# A nanobody against Treponema RsfS

The target is the ribosomal silencing factor RsfS from Treponema.

Target sequence: MIENFDFYTPALELGKLLRDFKGENVVVLDLRDKNIWTDFFVVCTVTSAAHSAGLEKRVYEFLPEHNLEEYHTKRKSPDGDEWRLIDLGGIVVHLMSETARNFYSLEKIWFDSKNILED

Starting nanobody, numbered sequentially rather than by an antibody scheme: QVQLAESGGGLVQAGGSLRLSCAASGRSFSDYSMGWFRQAPGKERDFVAGIRSIGGLTYYADSVKGRFTITRDNYKNTLYLQMDSLKPEDTAVYYCKGETFDFSTLELVPVWGQGTLVTVSS

This is the structural model for those sequences.
Amino acid sequence: MIENFDFYTPALELGKLLRDFKGENVVVLDLRDKNIWTDFFVVCTVTSAAHSAGLEKRVYEFLPEHNLEEYHTKRKSPDGDEWRLIDLGGIVVHLMSETARNFYSLEKIWFDSKNILED
Amino acid sequence: QVQLAESGGGLVQAGGSLRLSCAASGRSFSDYSMGWFRQAPGKERDFVAGIRSIGGLTYYADSVKGRFTITRDNYKNTLYLQMDSLKPEDTAVYYCKGETFDFSTLELVPVWGQGTLVTVSS
């Protein structure tokens, strides 16, 4: 049985979670009117591999509370050590070094998308 | 990398039903989020219904809610649109769309079918 799932609320809460655990430049991009592939990107700058791993653990701890699950996609970012993906279906989480974030410019590609996470 | 072909269009009287199919060939159909769009003469192509690659979530344009049902069969690599209670306003060419994000090129990758005509007579 397929039911509509609300990805808006958990996307916002993931953004807040990443910010609370010292993720930098956290944005939550609303993509719902731009494509049919996914609903939200949650994008976060990390400062080290250890920081990235720590945030990733927090994301995994978040999932069961919100009835989310990771879908193991076979695709990896082109810069795997600098850019980690967690695919939740309606939300894609991006943990990126500052260097990768500036180089790939995910936010620029969707420049017309609204960041729904308030400062 | 995936190719799409629609079928099932035709002429139907108002109040009738049709079922559209979109057959996919190529690899990785299950990785694509799929949707139906339609274009009436003189109008822009409008969203009709979508179904995610993951979780099977469906969503509909307000104009078709309760009348149309989108489904997918990943074994048959086929997308369906069941159209019930058809109205003359539903007359359009219906297009199947697949979409995925290519992380190596950082692009949304749309794939479109050629379209199938649905004509609803009053």

Every structure and every effect on binding described here is computed, not measured.

## CDR3 and its base

The first mutant is L106I, in CDR3, where the leucine packs against target Trp83, Tyr104 and Ile109. The modelled interface improves, and this becomes the running best. Isoleucine keeps those partners and adds target Leu106, while binder Phe101 gains target Leu106 and Ile109. The earlier branch in the side chain probably fits this hydrophobic patch more closely.

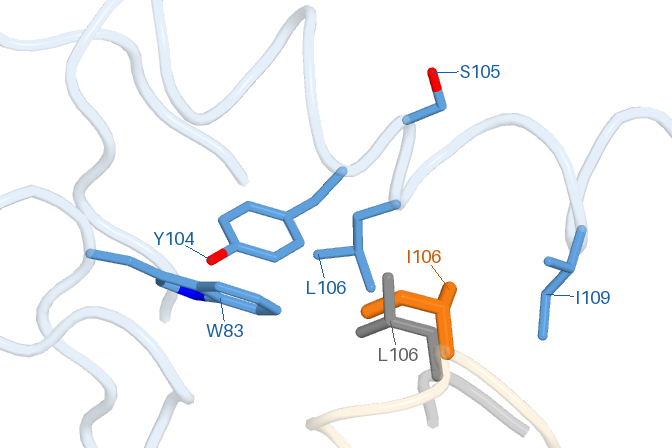
L106I beside target Trp83, Tyr104, Leu106 and Ile109, with the old side chain gray, the new one orange and target residues blue. Only one of the repeated predictions is pictured each time, with dashes for its possible hydrogen bonds; some don't hold up in repeat predictions, and the text doesn't count them.

K97T shortens a lysine at the base of CDR3 that rests on target Ile36. The mutant comes out far behind in the prediction. It has no reliable pose to inspect, but threonine may be too short to replace the lysine's aliphatic stem.

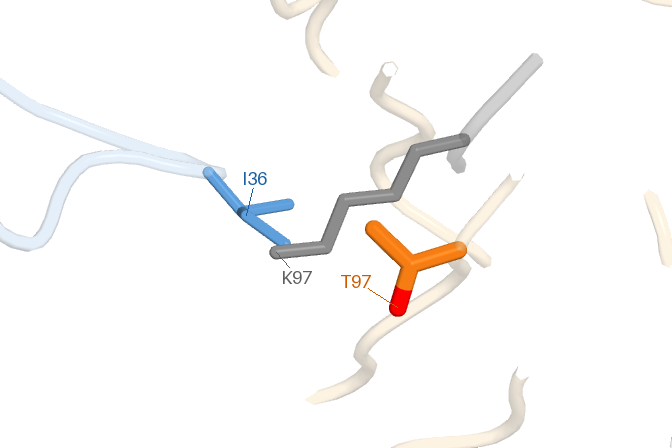
K97T next to target Ile36.

K97F offers the same target Ile36 an aromatic ring in place of the lysine. Here the modelled interface deteriorates. Phenylalanine does reach Ile36, but binder Phe37 loses that contact, binder Phe101 leaves target Leu106, and binder Phe103 leaves target His94. The site seems to need length with flexibility, since a rigid ring disturbs its neighbours.

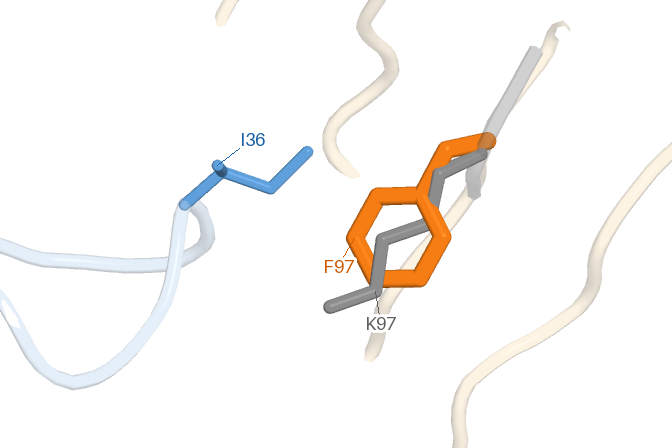
K97F next to target Ile36.

## CDR2 and the target's N-terminus

Y59K replaces a CDR2 tyrosine that hydrogen-bonds to the backbone of target Ile36. It comes out behind in the prediction. The lysine makes a salt bridge with target Asp39 and a hydrogen bond to the backbone of target Arg32, but these apparently do not repay the loss of the tyrosine's ring and hydroxyl.

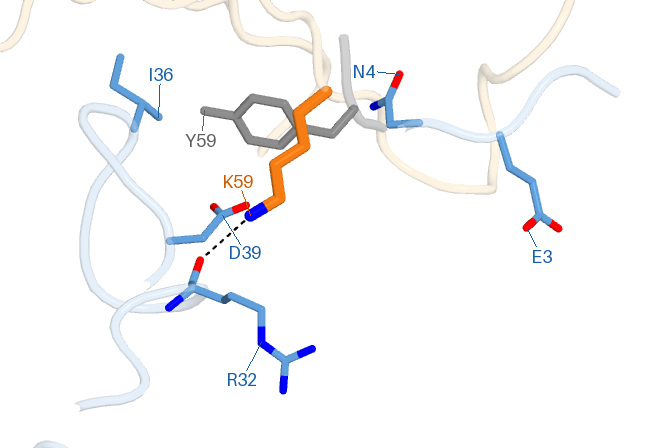
Y59K with target Arg32, Ile36 and Asp39.

Nearby, L57F enlarges a leucine that lies against target Phe7. The swap comes out ahead in the prediction and joins the running best. The ring spreads across target Ile2, Phe5, Phe7, Tyr71 and Gly89. Binder Gly56 and Thr58 form backbone hydrogen bonds with target Ile2, and binder Ile54 gains target Asp87. Filling this aromatic patch likely helps seat CDR2 along the target's N-terminus.

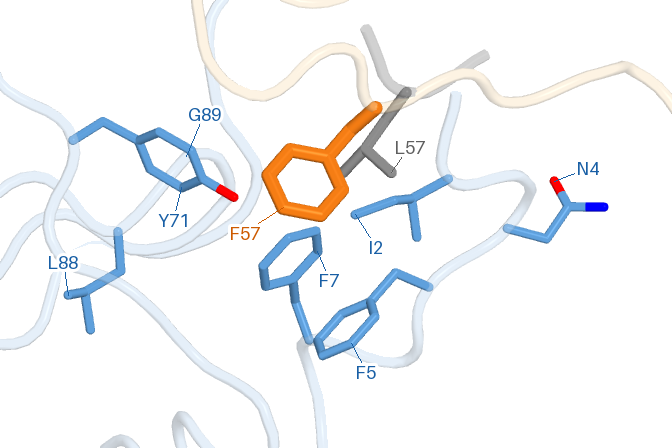
L57F among target Ile2, Phe5, Phe7, Tyr71 and Gly89.

## Around target Trp37 and Ile36

T100W puts a large ring on a CDR3 position where threonine only grazes target Trp37 and Arg75. The modelled interface deteriorates. Tryptophan still merely brushes Trp37, and although binder Ser53 gains a hydrogen bond to Arg75, binder Phe57 loses target Gly89. The added bulk seems to find nothing to fill.

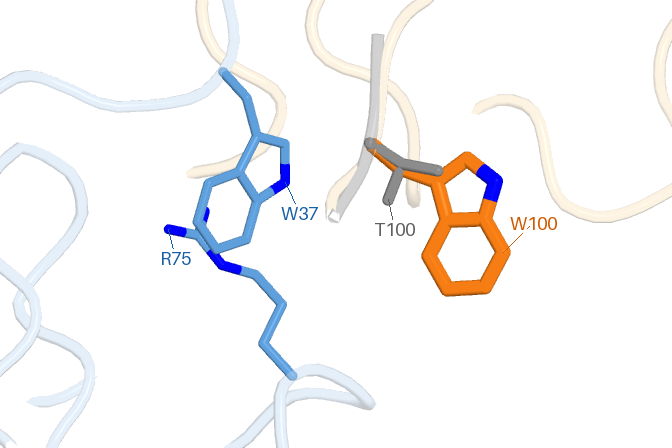
T100W near target Trp37 and Arg75.

F101Y adds a hydroxyl to the CDR3 ring that sits among target Trp37, Leu106, Ile109 and Trp110. This mutant falls behind in the prediction. Tyrosine loses Leu106 and keeps the rest, which suggests that a polar tip is unwelcome in so hydrophobic a pocket.

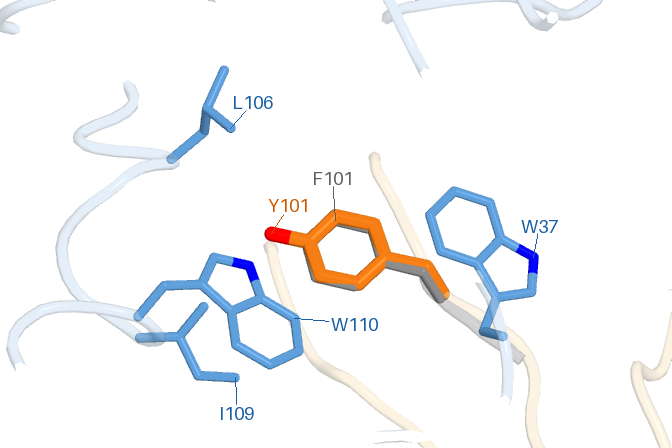
F101Y with target Trp37, Leu106, Ile109 and Trp110.

Next is I54V+F103Y. The CDR2 isoleucine touches target Tyr71, Thr73, Asp87 and Gly89, and the CDR3 phenylalanine touches target Trp37, Arg75, Trp83, Leu85 and His94. The modelled interface improves, so both swaps enter the running best. Valine retains only Tyr71, tyrosine keeps all the phenylalanine's partners, and binder Glu99 now packs on target Trp37. The partly polar surroundings of position 103 may accommodate a hydroxyl, but the contacts do not show which swap is responsible.

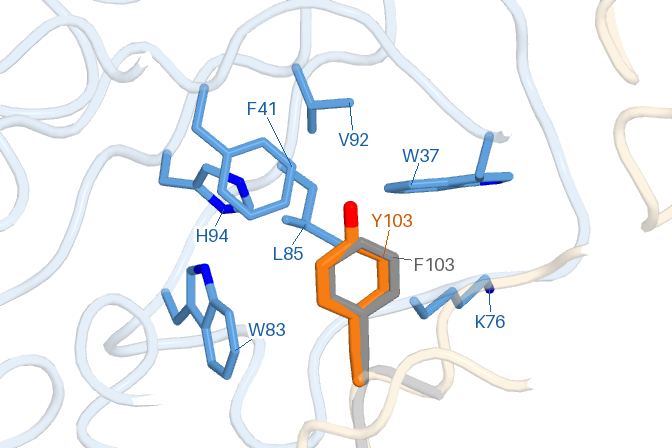
F103Y with target Trp37, Trp83, Leu85 and His94.

S33D+Y103K introduces charge at two sites. The CDR1 serine lies against target Trp37 and hydrogen-bonds to its backbone, while the tyrosine occupies the site just described. The pair comes out far behind in the prediction, with no dependable pose. Either swap could be the cause: aspartate cannot normally donate a hydrogen bond as serine can, and lysine replaces a well-packed ring with a positive charge near target Arg75.

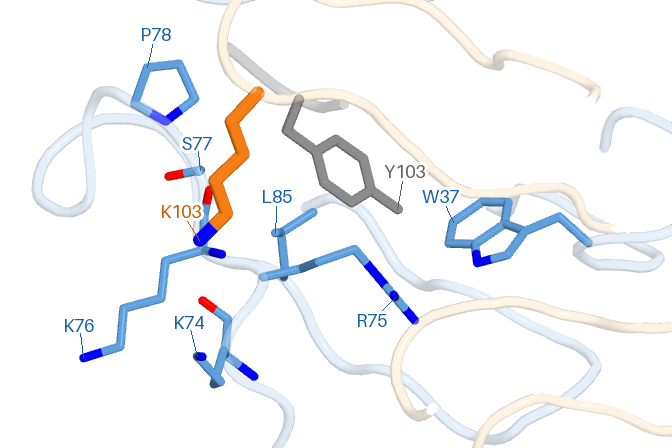
Y103K laid onto the earlier design's pose, near target Trp37, Arg75, Lys76 and Leu85.

In R52M+T100Q, the CDR2 arginine being replaced forms a salt bridge with target Asp39, hydrogen-bonds to the Ile36 backbone and packs on Trp37 and Thr38. The threonine, in the running best, hydrogen-bonds to target Arg75. The prediction is essentially level, and neither swap is kept. Methionine contacts target Thr38, Gly89 and Gly90, while glutamine just skims Trp37. Binder Tyr59 moves from the Ile36 backbone to Asp39, perhaps compensating for the lost salt bridge, though the two swaps could also offset each other.

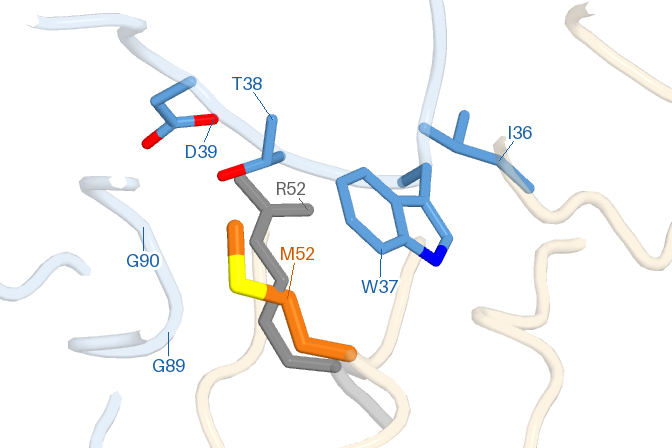
R52M with target Thr38, Asp39, Gly89 and Gly90.

G35D adds an acidic side chain to a CDR1 glycine that lightly touches target Ile36. The modelled interface deteriorates sharply, and no convincing pose emerges. There is probably little room here, least of all for a charge beside a hydrophobic side chain.

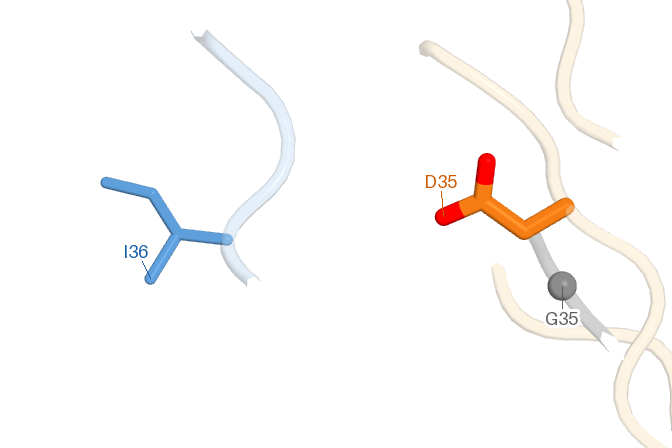
G35D next to target Ile36.

Y103D changes only the CDR3 tyrosine lying against target Trp37, Arg75, Trp83, Leu85 and His94. It lands far behind in the prediction, again without a trustworthy pose. Aspartate might have paired with Arg75, but this largely hydrophobic site appears to depend on a ring, consistent with the earlier lysine mutant.

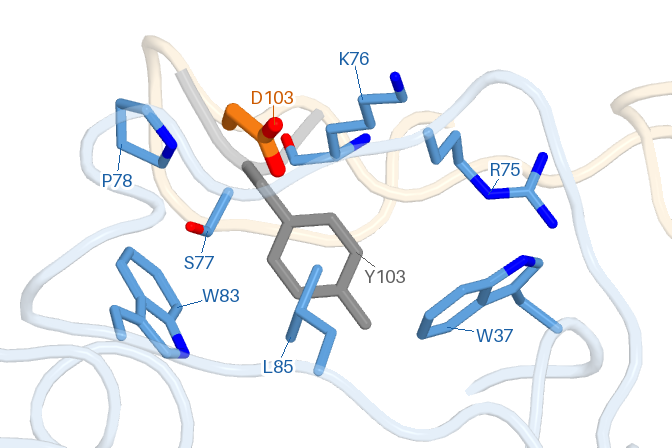
Y103D laid onto the earlier design's pose, near target Trp37, Arg75, Trp83 and Leu85.

G56P+F101N alters a CDR2 glycine that skims target Met1, along with the phenylalanine packed among target Trp37, Leu106, Ile109 and Trp110. The modelled interface deteriorates severely, and the nanobody shifts. Proline packs on target Met1 and Tyr71, but asparagine retains only a faint touch on Trp37. Binder Ser33 loses its hydrogen bond to the Trp37 backbone, and binder Arg52 trades the Ile36 backbone for that of Trp37 and a salt bridge with target Asp87. Emptying the hydrophobic pocket is a plausible cause, although proline may also strain CDR2.

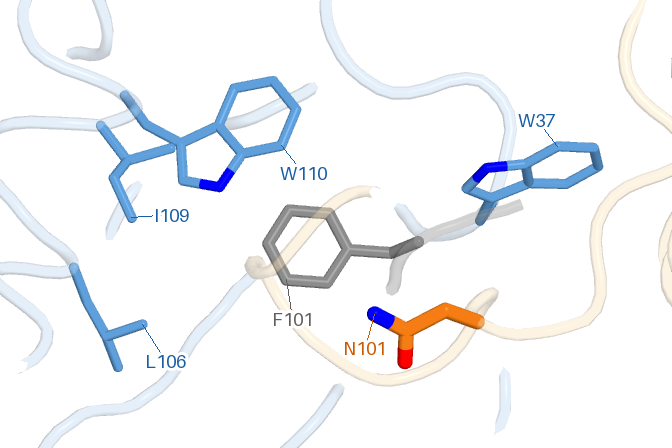
F101N with target Trp37, Leu106, Ile109 and Trp110.

## CDR2 and its neighbours across the interface

F57M+E107N replaces the CDR2 ring lying on target Phe5, Phe7, Tyr71 and Gly89, plus a CDR3 glutamate in marginal contact with target Ile109. This mutant comes out behind in the prediction. Methionine holds only Phe5 and Phe7, asparagine stays peripheral, and binder Arg52 and Glu99 stop packing on target Trp37. The narrower coverage at 57 fits the earlier preference for phenylalanine over leucine, but E107N may contribute too.

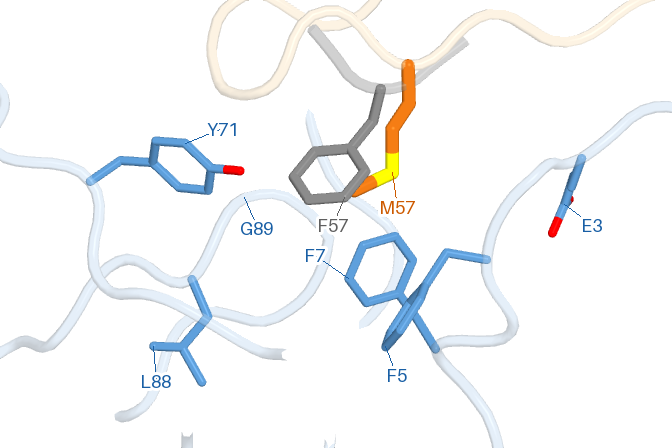
F57M with target Phe5, Phe7, Tyr71 and Gly89.

R52L removes the arginine that engages target Ile36, Trp37, Thr38 and Asp39. The modelled interface improves, and leucine is carried into the running best. It packs only on target Gly89, which binder Phe57 gives up, while binder Tyr59 again leaves the Ile36 backbone to hydrogen-bond with and pack on Asp39. The contacts alone do not explain the gain. Possibly the arginine costs more to bury than its salt bridge returns, given that Tyr59 can serve Asp39, as it also does in the methionine mutant.

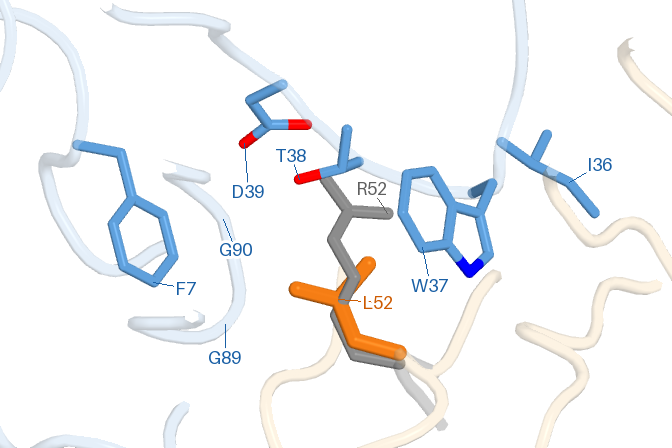
R52L with target Ile36, Trp37, Thr38, Asp39 and Gly89.

Y59W+I106V enlarges that tyrosine on target Asp39 and trims the CDR3 isoleucine, now resting on target Trp83 and Leu106. Together they come out far behind in the prediction. Tryptophan abandons Asp39 for target Met1, Ile2, Glu3 and Ile36, and valine exchanges Trp83 for target Tyr104. Binder Gly56 loses its backbone bond to Ile2, binder Thr58 leaves Met1, and binder Phe37 leaves Ile36. Crowding at the target's N-terminus and underfilling beside Trp83 could both matter.

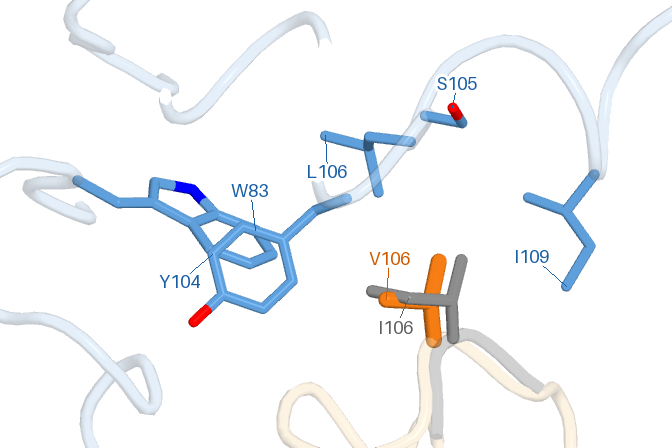
I106V with target Trp83, Tyr104, Leu106 and Ile109.

S33N+S53V changes the CDR1 serine bonded to the backbone of target Trp37 and a CDR2 serine that only brushes the same residue. The modelled interface deteriorates by a wide margin. Asparagine preserves the hydrogen bond and packing, and valine reaches target Tyr71. However, binder Phe57 loses Tyr71, and binder Gly56 loses its backbone bond to target Ile2. The larger side chains may push CDR2 out of place, though neither can be blamed individually.

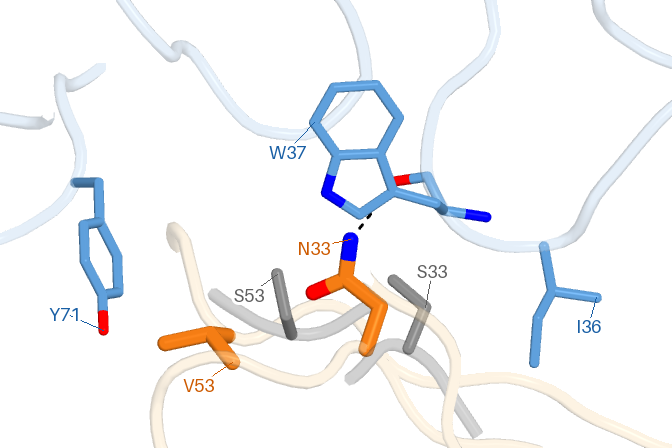
S33N+S53V with target Ile36, Trp37 and Tyr71.

## What RsfS wants from a binder

The best design overall carries R52L+I54V+L57F+F103Y+L106I. It comes out far ahead of the start in the prediction, with a confidently modelled interface.

Final sequence: QVQLAESGGGLVQAGGSLRLSCAASGRSFSDYSMGWFRQAPGKERDFVAGILSVGGFTYYADSVKGRFTITRDNYKNTLYLQMDSLKPEDTAVYYCKGETFDYSTIELVPVWGQGTLVTVSS

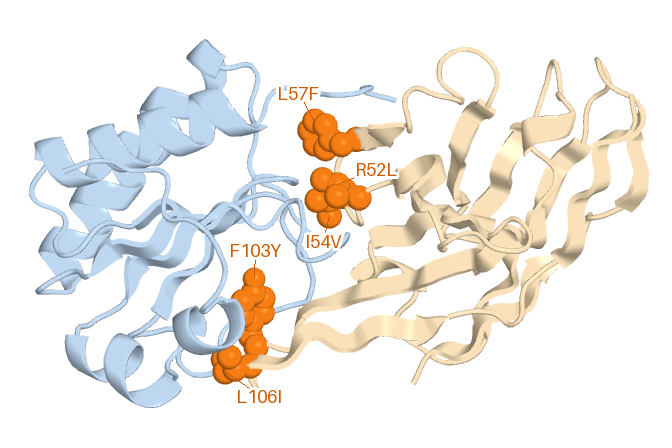
The whole final complex, with the target pale blue, the binder pale orange and side chains that differ from the start as orange spheres.

The predictions favor a binder that closely surrounds target Ile36 and Trp37. Binder Phe37, Glu99 and the long, flexible Lys97 pack on Ile36, with glycine at 35 probably leaving it room. Serine at 33 bonds to the Trp37 backbone, and both mutants that replace it fare poorly, though each carries a second swap.

In CDR3, they favor phenylalanine at 101, with no polar tip, against target Trp37, Leu106, Ile109 and Trp110. Position 103 calls for an aromatic ring against target Trp83, Leu85 and His94, and isoleucine suits 106.

In CDR2, they favor phenylalanine at 57 on the patch formed by target Phe5, Phe7 and Tyr71, with the neighbouring backbone paired to the target's N-terminus. Leucine is preferred to arginine at 52, with tyrosine at 59 serving target Asp39.

The models argue against acidic residues at binder positions 35 and 103, a short or rigid side chain at 97, and a bulky ring at 100. They also warn against chasing salt bridges, or adding bulk that disturbs the backbone pairing with target Ile2.